A nanobody against a bacterial DUF2508 family protein

The starting design was a nanobody lying across a largely helical face of its target, a bacterial DUF2508 family protein. All structures and outcomes here were computed, and none was checked by experiment.

Target sequence: MIFSGKKRNPPKREEFLKNALKETQKSFENAYKGLENVDDPDLIDLFIYEINAANLRYKVLLRDIKNSETGKT

Starting nanobody: QVQLVESGGGVVQAGGSLRLSCAASGSISSIVIMAWYRQAPGNVRRLVAAINSGGSRINYEDSVRGRFTISRDNAENTVSLQMNSLKPEDTAIYYCNVVQRDRRRGIAIASWGQGTQVTVSS

The predicted pose of the binder on its target:
Amino acid sequence: MIFSGKKRNPPKREEFLKNALKETQKSFENAYKGLENVDDPDLIDLFIYEINAANLRYKVLLRDIKNSETGKT
Amino acid sequence: QVQLVESGGGVVQAGGSLRLSCAASGSISSIVIMAWYRQAPGNVRRLVAAINSGGSRINYEDSVRGRFTISRDNAENTVSLQMNSLKPEDTAIYYCNVVQRDRRRGIAIASWGQGTQVTVSS
Repeated sequence: MIFSGKKRNPPKREEFLKNALKETQKSFENAYKGLENVDDPDLIDLFIYEINAANLRYKVLLRDIKNSETGKT
Repeated sequence: QVQLVESGGGVVQAGGSLRLSCAASGSISSIVIMAWYRQAPGNVRRLVAAINSGGSRINYEDSVRGRFTISRDNAENTVSLQMNSLKPEDTAIYYCNVVQRDRRRGIAIASWGQGTQVTVSS
């Protein structure tokens, strides 16, 4: 029986966090492009709400990325 | 980020007029939209009017169309709301909202003022 001595988590968590950040950035782009192009007040309200939610998601993701980077030892 | 300061609220009788103003200061760049929201007692905050950065696209909620006029001053980064023919149902706290794009970080930032009270009496 041969086992690797690797007791570390693979770096997939860091890759997952960076991919989640890219998806959040895409949602920002969709929302502000919507704000630039729509003439419906309900859609404008919707996009503003989506930006508010994405701001919170972005803050959480950045905090988790920074903790992952600063916690490397 | 911007700091937003609303002014122009107050008490007015039905049929009267008020002009709200919102001055944006701080890191003022890449504004996408400027908007006014209002929150009546016991209700959620709702969009009243919005204007894009170029001023070419203006949107109003149905209940204020024809009575309210949103405008902006590009040189002073100020958005205003002229409110005419005011009704008691227009009574609310009015909030300024600004959405900016941050190209460096690939995000958008929504900023809100602290609100200004408008009270319309019968």

Residues are numbered sequentially along each chain, not by an antibody scheme. In the binder's CDR3, Ile107 and Ala108 rested on a hydrophobic patch formed by target Phe28, Ile51 and Tyr58. CDR1 covered target Tyr32 and Leu35, CDR2 reached the stretch from Glu36 to Asp39, and the framework leaned against the helix bearing Ile44, Asp45 and Ile48.

The first variant, with leucine in place of Ala108, ranked higher and became the best design so far. Alanine had touched target Phe28 and Ile51. Leucine also reached Ala31 and Tyr32, while its backbone hydrogen-bonded to Asn55. The larger nonpolar side chain probably filled space that alanine had left open.

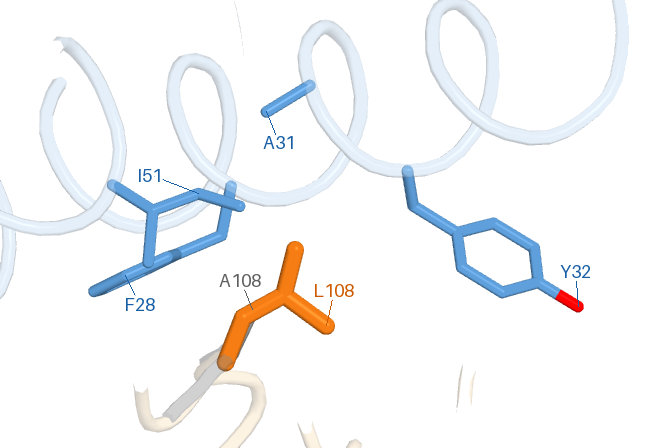
Leucine (orange) in place of Ala108 (gray), with target Phe28, Ala31, Tyr32 and Ile51 (blue). These views use one predicted model apiece and draw its polar contacts as dashes; the text follows the consensus of the predictions, so the two can differ.

Histidine in place of Ala50, in CDR2, ranked lower. Where alanine had grazed target Ile44, histidine pressed against it and bonded to the backbone of Asp39. Binder Asn59 lost its own contact with Ile44, so the ring may have crowded its neighbours despite making new contacts.

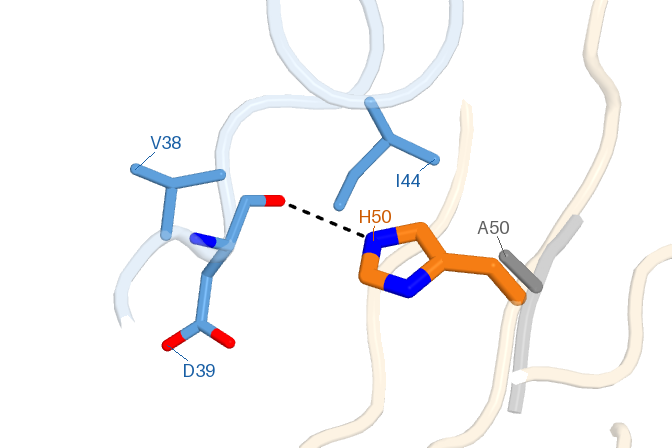
Histidine in place of Ala50, with target Val38, Asp39 and Ile44.

With threonine in place of Val32, in CDR1, the ranking hardly moved, and valine stayed. Threonine kept the contact with target Tyr32 but exchanged packing against Leu35 for a hydrogen bond to Glu36. Binder Asn52 and Ser53 also bonded to Glu36, while Ala110 and Trp112 lost their bonds to target Asn55 and Asn52. Gains and losses apparently cancelled.

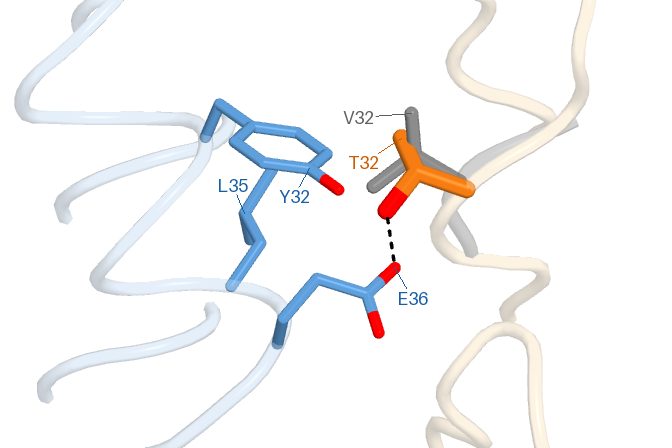
Threonine in place of Val32, with target Tyr32, Leu35 and Glu36.

Tyrosine in place of Leu108, together with histidine in place of Ala110, was predicted to be severely damaging. Leucine had sat in the hydrophobic patch and the alanine backbone had bonded to target Asn55, but this variant could not be placed reliably. The rings may have been too bulky, though neither could be blamed individually.

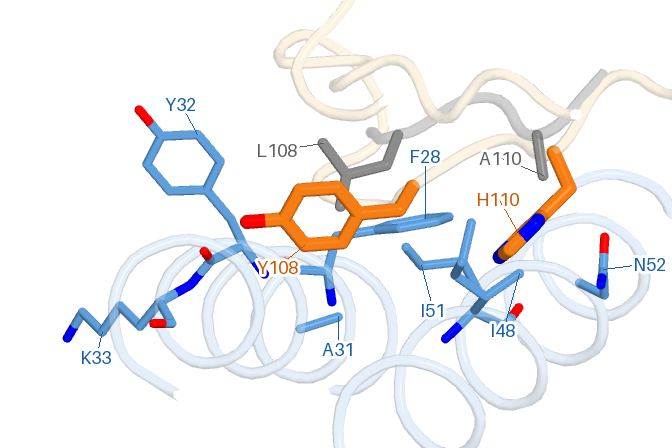
Tyrosine in place of Leu108 and histidine in place of Ala110, overlaid on the earlier pose beside target Phe28, Tyr32, Ile48 and Ile51.

Asparagine in place of Val32 ranked worse. Like threonine, it left target Leu35 for a bond to Glu36, and the same bonds from binder Ala110 and Trp112 disappeared. It brought no additional bonds from CDR2, which may explain the difference.

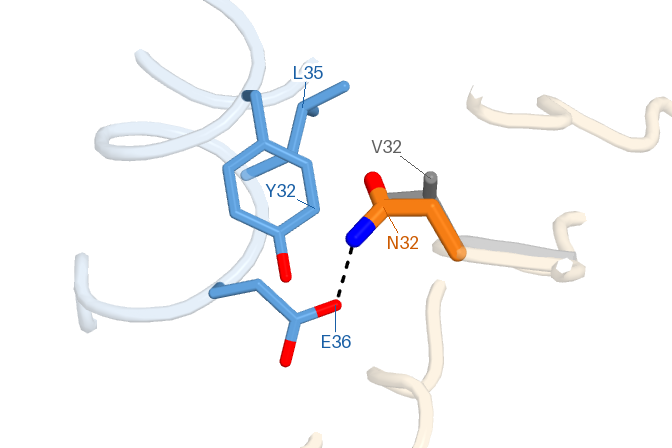
Asparagine in place of Val32, with target Tyr32, Leu35 and Glu36.

Valine in place of Ile107 made the nanobody far less likely to bind, by the model. Isoleucine had spanned target Phe28 and Tyr58, whereas valine, one carbon smaller, reached only Phe28. Binder Asn59 also slipped off target Asp39. Bridging the aromatic rings appeared to matter greatly.

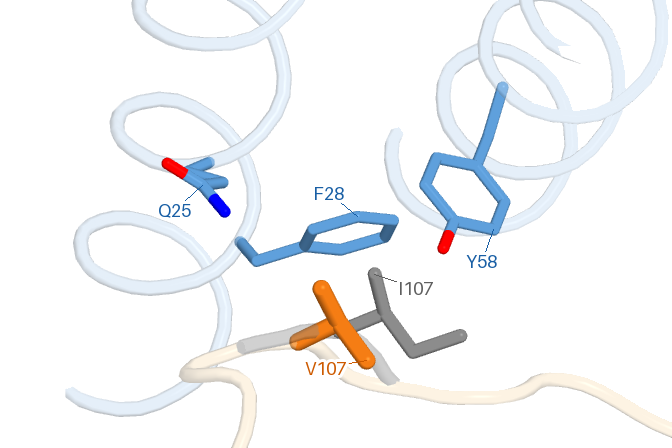
Valine in place of Ile107, with target Gln25, Phe28 and Tyr58.

A variant with leucine in place of both Ile33 and Ala110 ranked better, and both changes were carried forward. Leu110 gave up alanine's backbone bond to target Asn55 but lay against Ile48, Ile51 and Asn52, taking over surface from binder Trp112. Leu33 only brushed target Leu35, where isoleucine had packed. The added hydrophobic contact at 110 seemed the likelier cause, although neither change was tested alone.

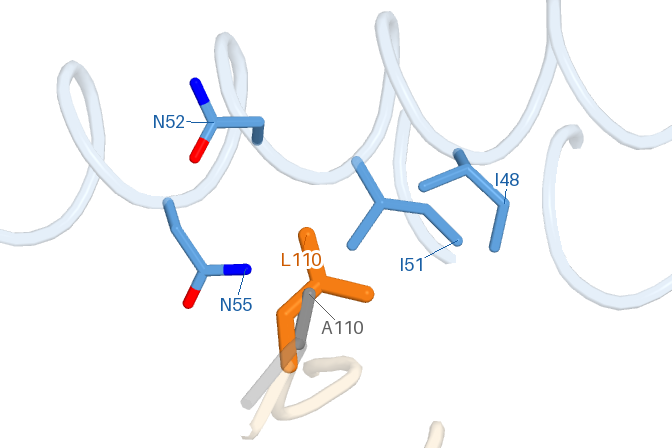
Leucine in place of Ala110, with target Ile48, Ile51, Asn52 and Asn55.

Lysine in place of Arg57 with alanine in place of Ile58, both in CDR2, was predicted to be tolerated, without gain, and was not kept. Arginine had touched target Asn37 and bonded to the Glu36 backbone, while lysine lay against Asp39 instead. Ile58 had scarcely met the target, so shortening it presumably cost little.

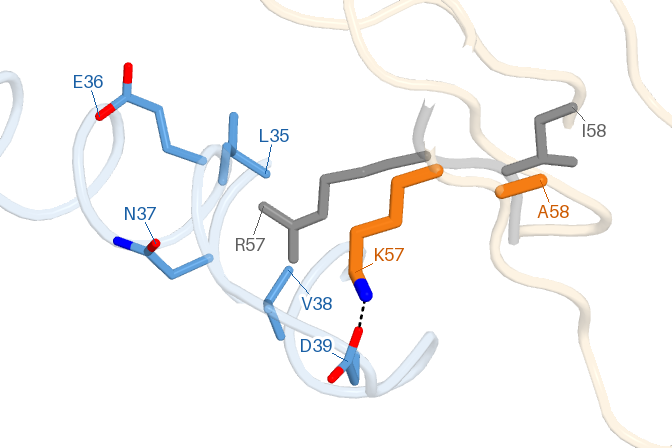
Lysine in place of Arg57 and alanine in place of Ile58, with target Glu36, Asn37 and Asp39.

Methionine in place of Asn97 and tyrosine in place of Leu108, both in CDR3, ranked far lower. Methionine made closer contact with target Ile48, but tyrosine lost leucine's contacts with Ala31 and Ile51, and binder Arg101 no longer bonded to target Tyr32. Both variants containing Tyr108 had now fared badly, suggesting that a flat ring fitted poorly there, although each carried another change.

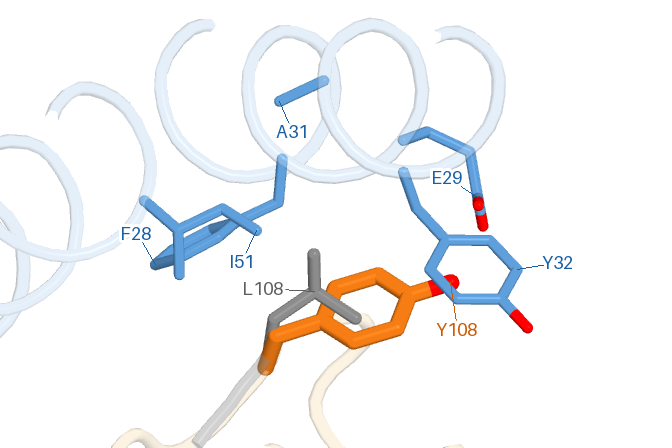
Tyrosine in place of Leu108, with target Phe28, Ala31, Tyr32 and Ile51.

Threonine in place of Val32, this time with glutamate in place of Arg104, ranked higher and became the best design so far. Threonine again bonded to target Glu36, as did binder Asn52, and Leu33 settled onto target Leu35 and Ile44. Position 104, in CDR3, made no lasting contact before or after. Since threonine alone had been neutral earlier, the gain may have depended on the neighbouring Leu33 or on the reversed charge at 104.

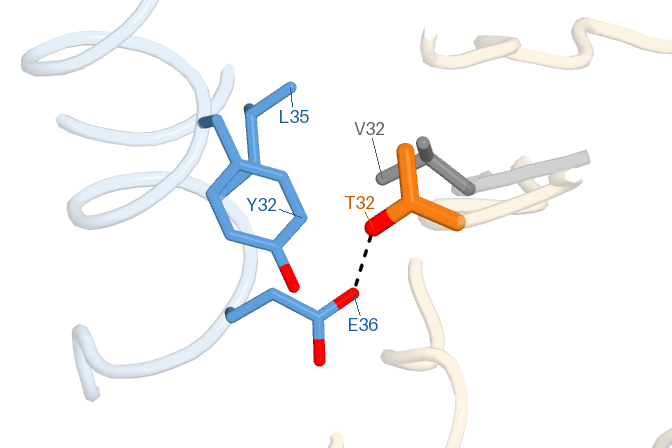
Threonine in place of Val32, with target Tyr32, Leu35 and Glu36.

With tyrosine in place of Ser53 and tryptophan in place of Leu110, the nanobody was expected to be a much weaker binder. The CDR2 serine had hydrogen-bonded to target Glu36, and leucine had covered Ile48 and Ile51. No dependable arrangement of the complex emerged, so crowding by either ring remained only a plausible explanation.

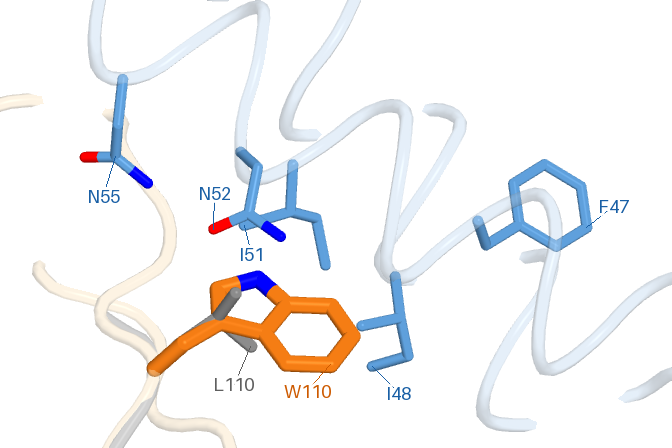
Tryptophan in place of Leu110, overlaid on the earlier pose beside target Phe47, Ile48 and Ile51.

Asparagine in place of Thr32, combined with proline in place of Leu108, ranked far worse. Asparagine lacked threonine's bond to target Glu36, and proline kept most of leucine's contacts but missed Ala31. Backbone bonds along CDR3 also shifted from target Gln25 to Tyr32, hinting that proline had reshaped the loop. Either change could have contributed.

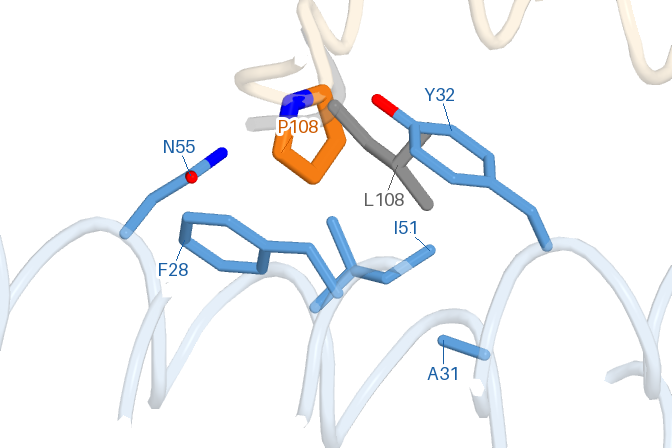
Proline in place of Leu108, with target Phe28, Ala31, Tyr32 and Ile51.

Valine in place of Thr32 with tyrosine in place of Leu110 was predicted to be highly damaging. The changes removed the hydroxyl that had bonded to target Glu36 and the leucine that had covered Ile48 and Ile51, and the variant's position was too uncertain to read new contacts. Valine had served in earlier designs, so suspicion fell mainly on the ring at 110.

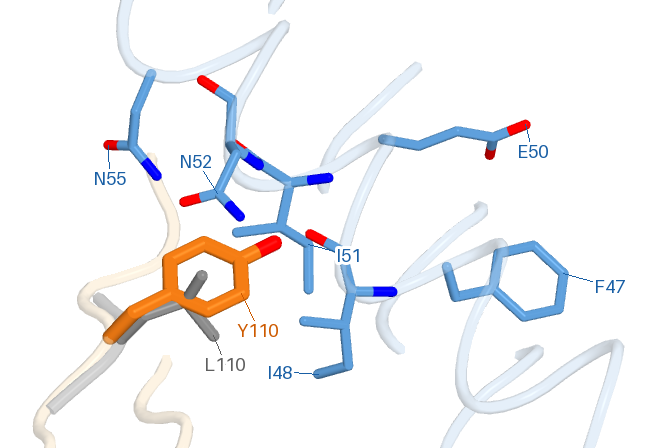
Tyrosine in place of Leu110, overlaid on the earlier pose beside target Phe47, Ile48 and Ile51.

Asparagine in place of Ser53 and lysine in place of Arg57 left the nanobody less likely to bind, by the model. Serine's bonds to target Glu36 vanished, and binder Asn52 let go of that residue too. Lysine bonded to the Glu36 backbone but lacked the salt bridge that arginine by then made with Asp39. Thinning this polar network was the probable cost.

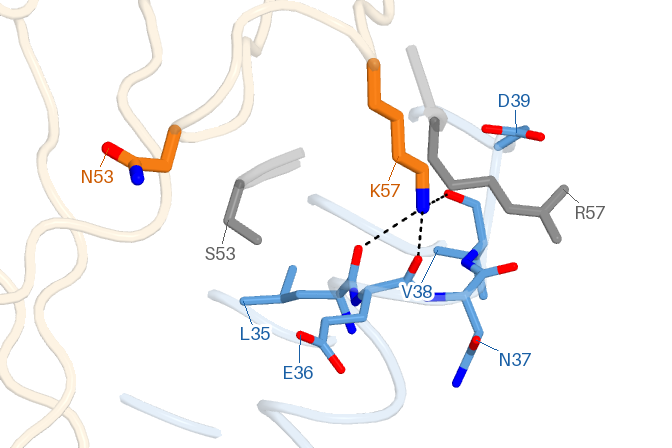
Asparagine in place of Ser53 and lysine in place of Arg57, with target Glu36, Asn37 and Asp39.

Valine in place of Thr32, paired with leucine in place of Ile107, ranked lower. Leucine still spanned target Phe28 and Tyr58. Valine regained Leu35 but could not bond to Glu36, and binder Leu33 and Asn52 lost the contacts that had arrived with threonine. The visible losses thus centred on position 32, though a poorer fit of leucine could not be excluded.

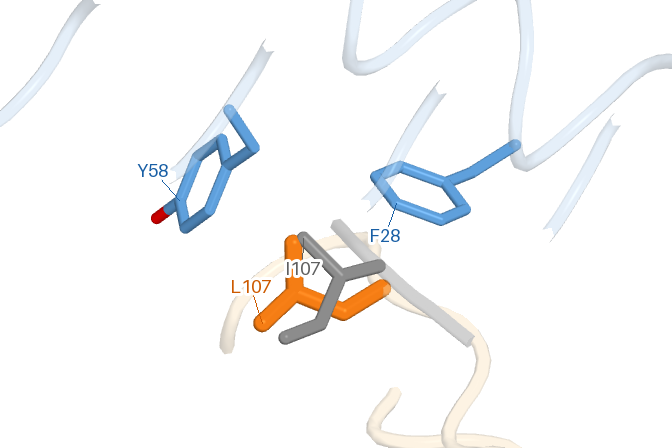
Leucine in place of Ile107, with target Phe28 and Tyr58.

Lysine in place of Arg57, on its own, ranked level with the best design so far and was not adopted. It preserved both the contact with target Asn37 and the salt bridge to Asp39. Either positive side chain seemed adequate, which pointed to the loss of Ser53 as the problem in the earlier pairing with asparagine.

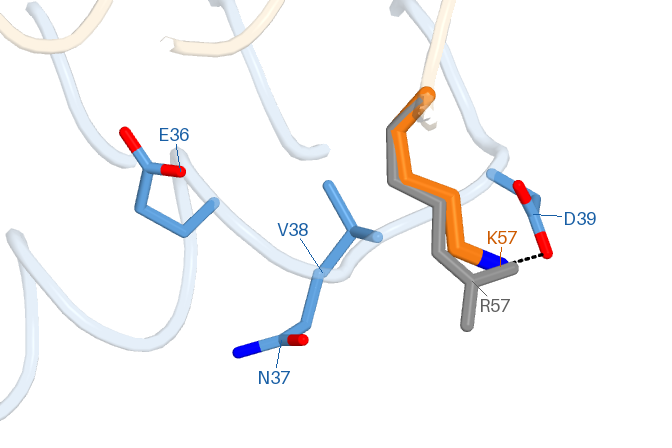
Lysine in place of Arg57, with target Asn37 and Asp39.

Asparagine in place of Gly106, in CDR3, left the ranking essentially unchanged, and glycine remained. The new side chain rested against target Gln25, which glycine had only skimmed. Extra contact at this polar edge apparently added little.

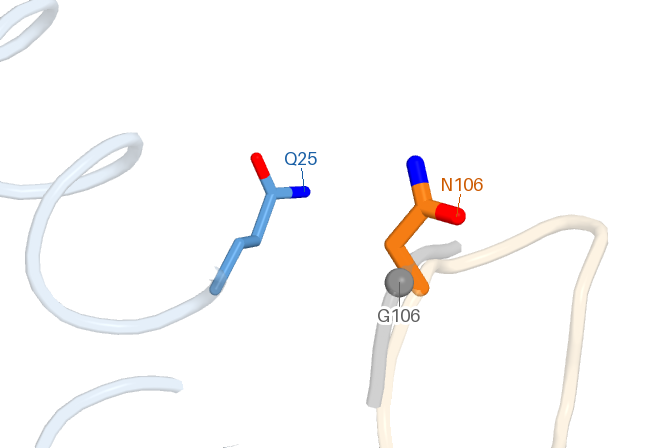
Asparagine in place of Gly106, with target Gln25.

The best design overall carried Thr32, Leu33, Glu104, Leu108 and Leu110. It ranked far higher than the starting nanobody, and its interface was predicted with confidence.

Final nanobody: QVQLVESGGGVVQAGGSLRLSCAASGSISSITLMAWYRQAPGNVRRLVAAINSGGSRINYEDSVRGRFTISRDNAENTVSLQMNSLKPEDTAIYYCNVVQRDRERGILILSWGQGTQVTVSS

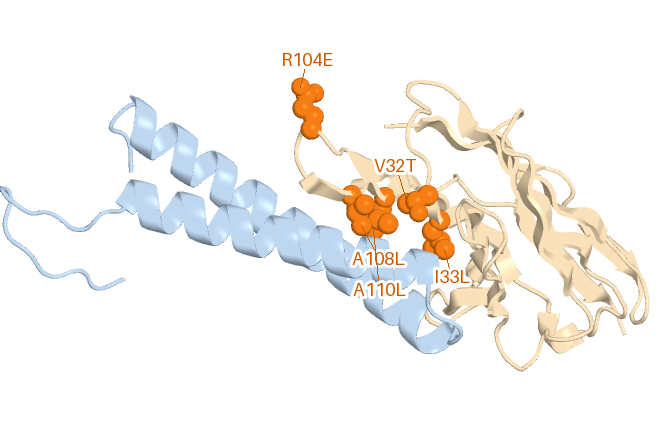
The final complex, with the target pale blue, the binder pale orange and the side chains that differ from the start as orange spheres.

The predictions favored a binder that covered the target's hydrophobic face with branched aliphatic side chains from CDR3: isoleucine at 107 to bridge target Phe28 and Tyr58, leucine at 108 among Phe28, Ala31, Tyr32 and Ile51, and leucine at 110 over Ile48 and Ile51. Binder Leu33 and Leu47 extended this nonpolar contact toward target Ile44. Alongside it, they favored small hydroxyl-bearing residues at binder positions 32 and 53 to bond with target Glu36, and accepted either arginine or lysine at 57 opposite Asp39. They disfavored shortening binder residue 107, histidine at 50 and asparagine at 32. Aromatic rings at 108 or 110, proline at 108 and larger residues at 53 also looked best avoided, although that evidence came only from paired changes.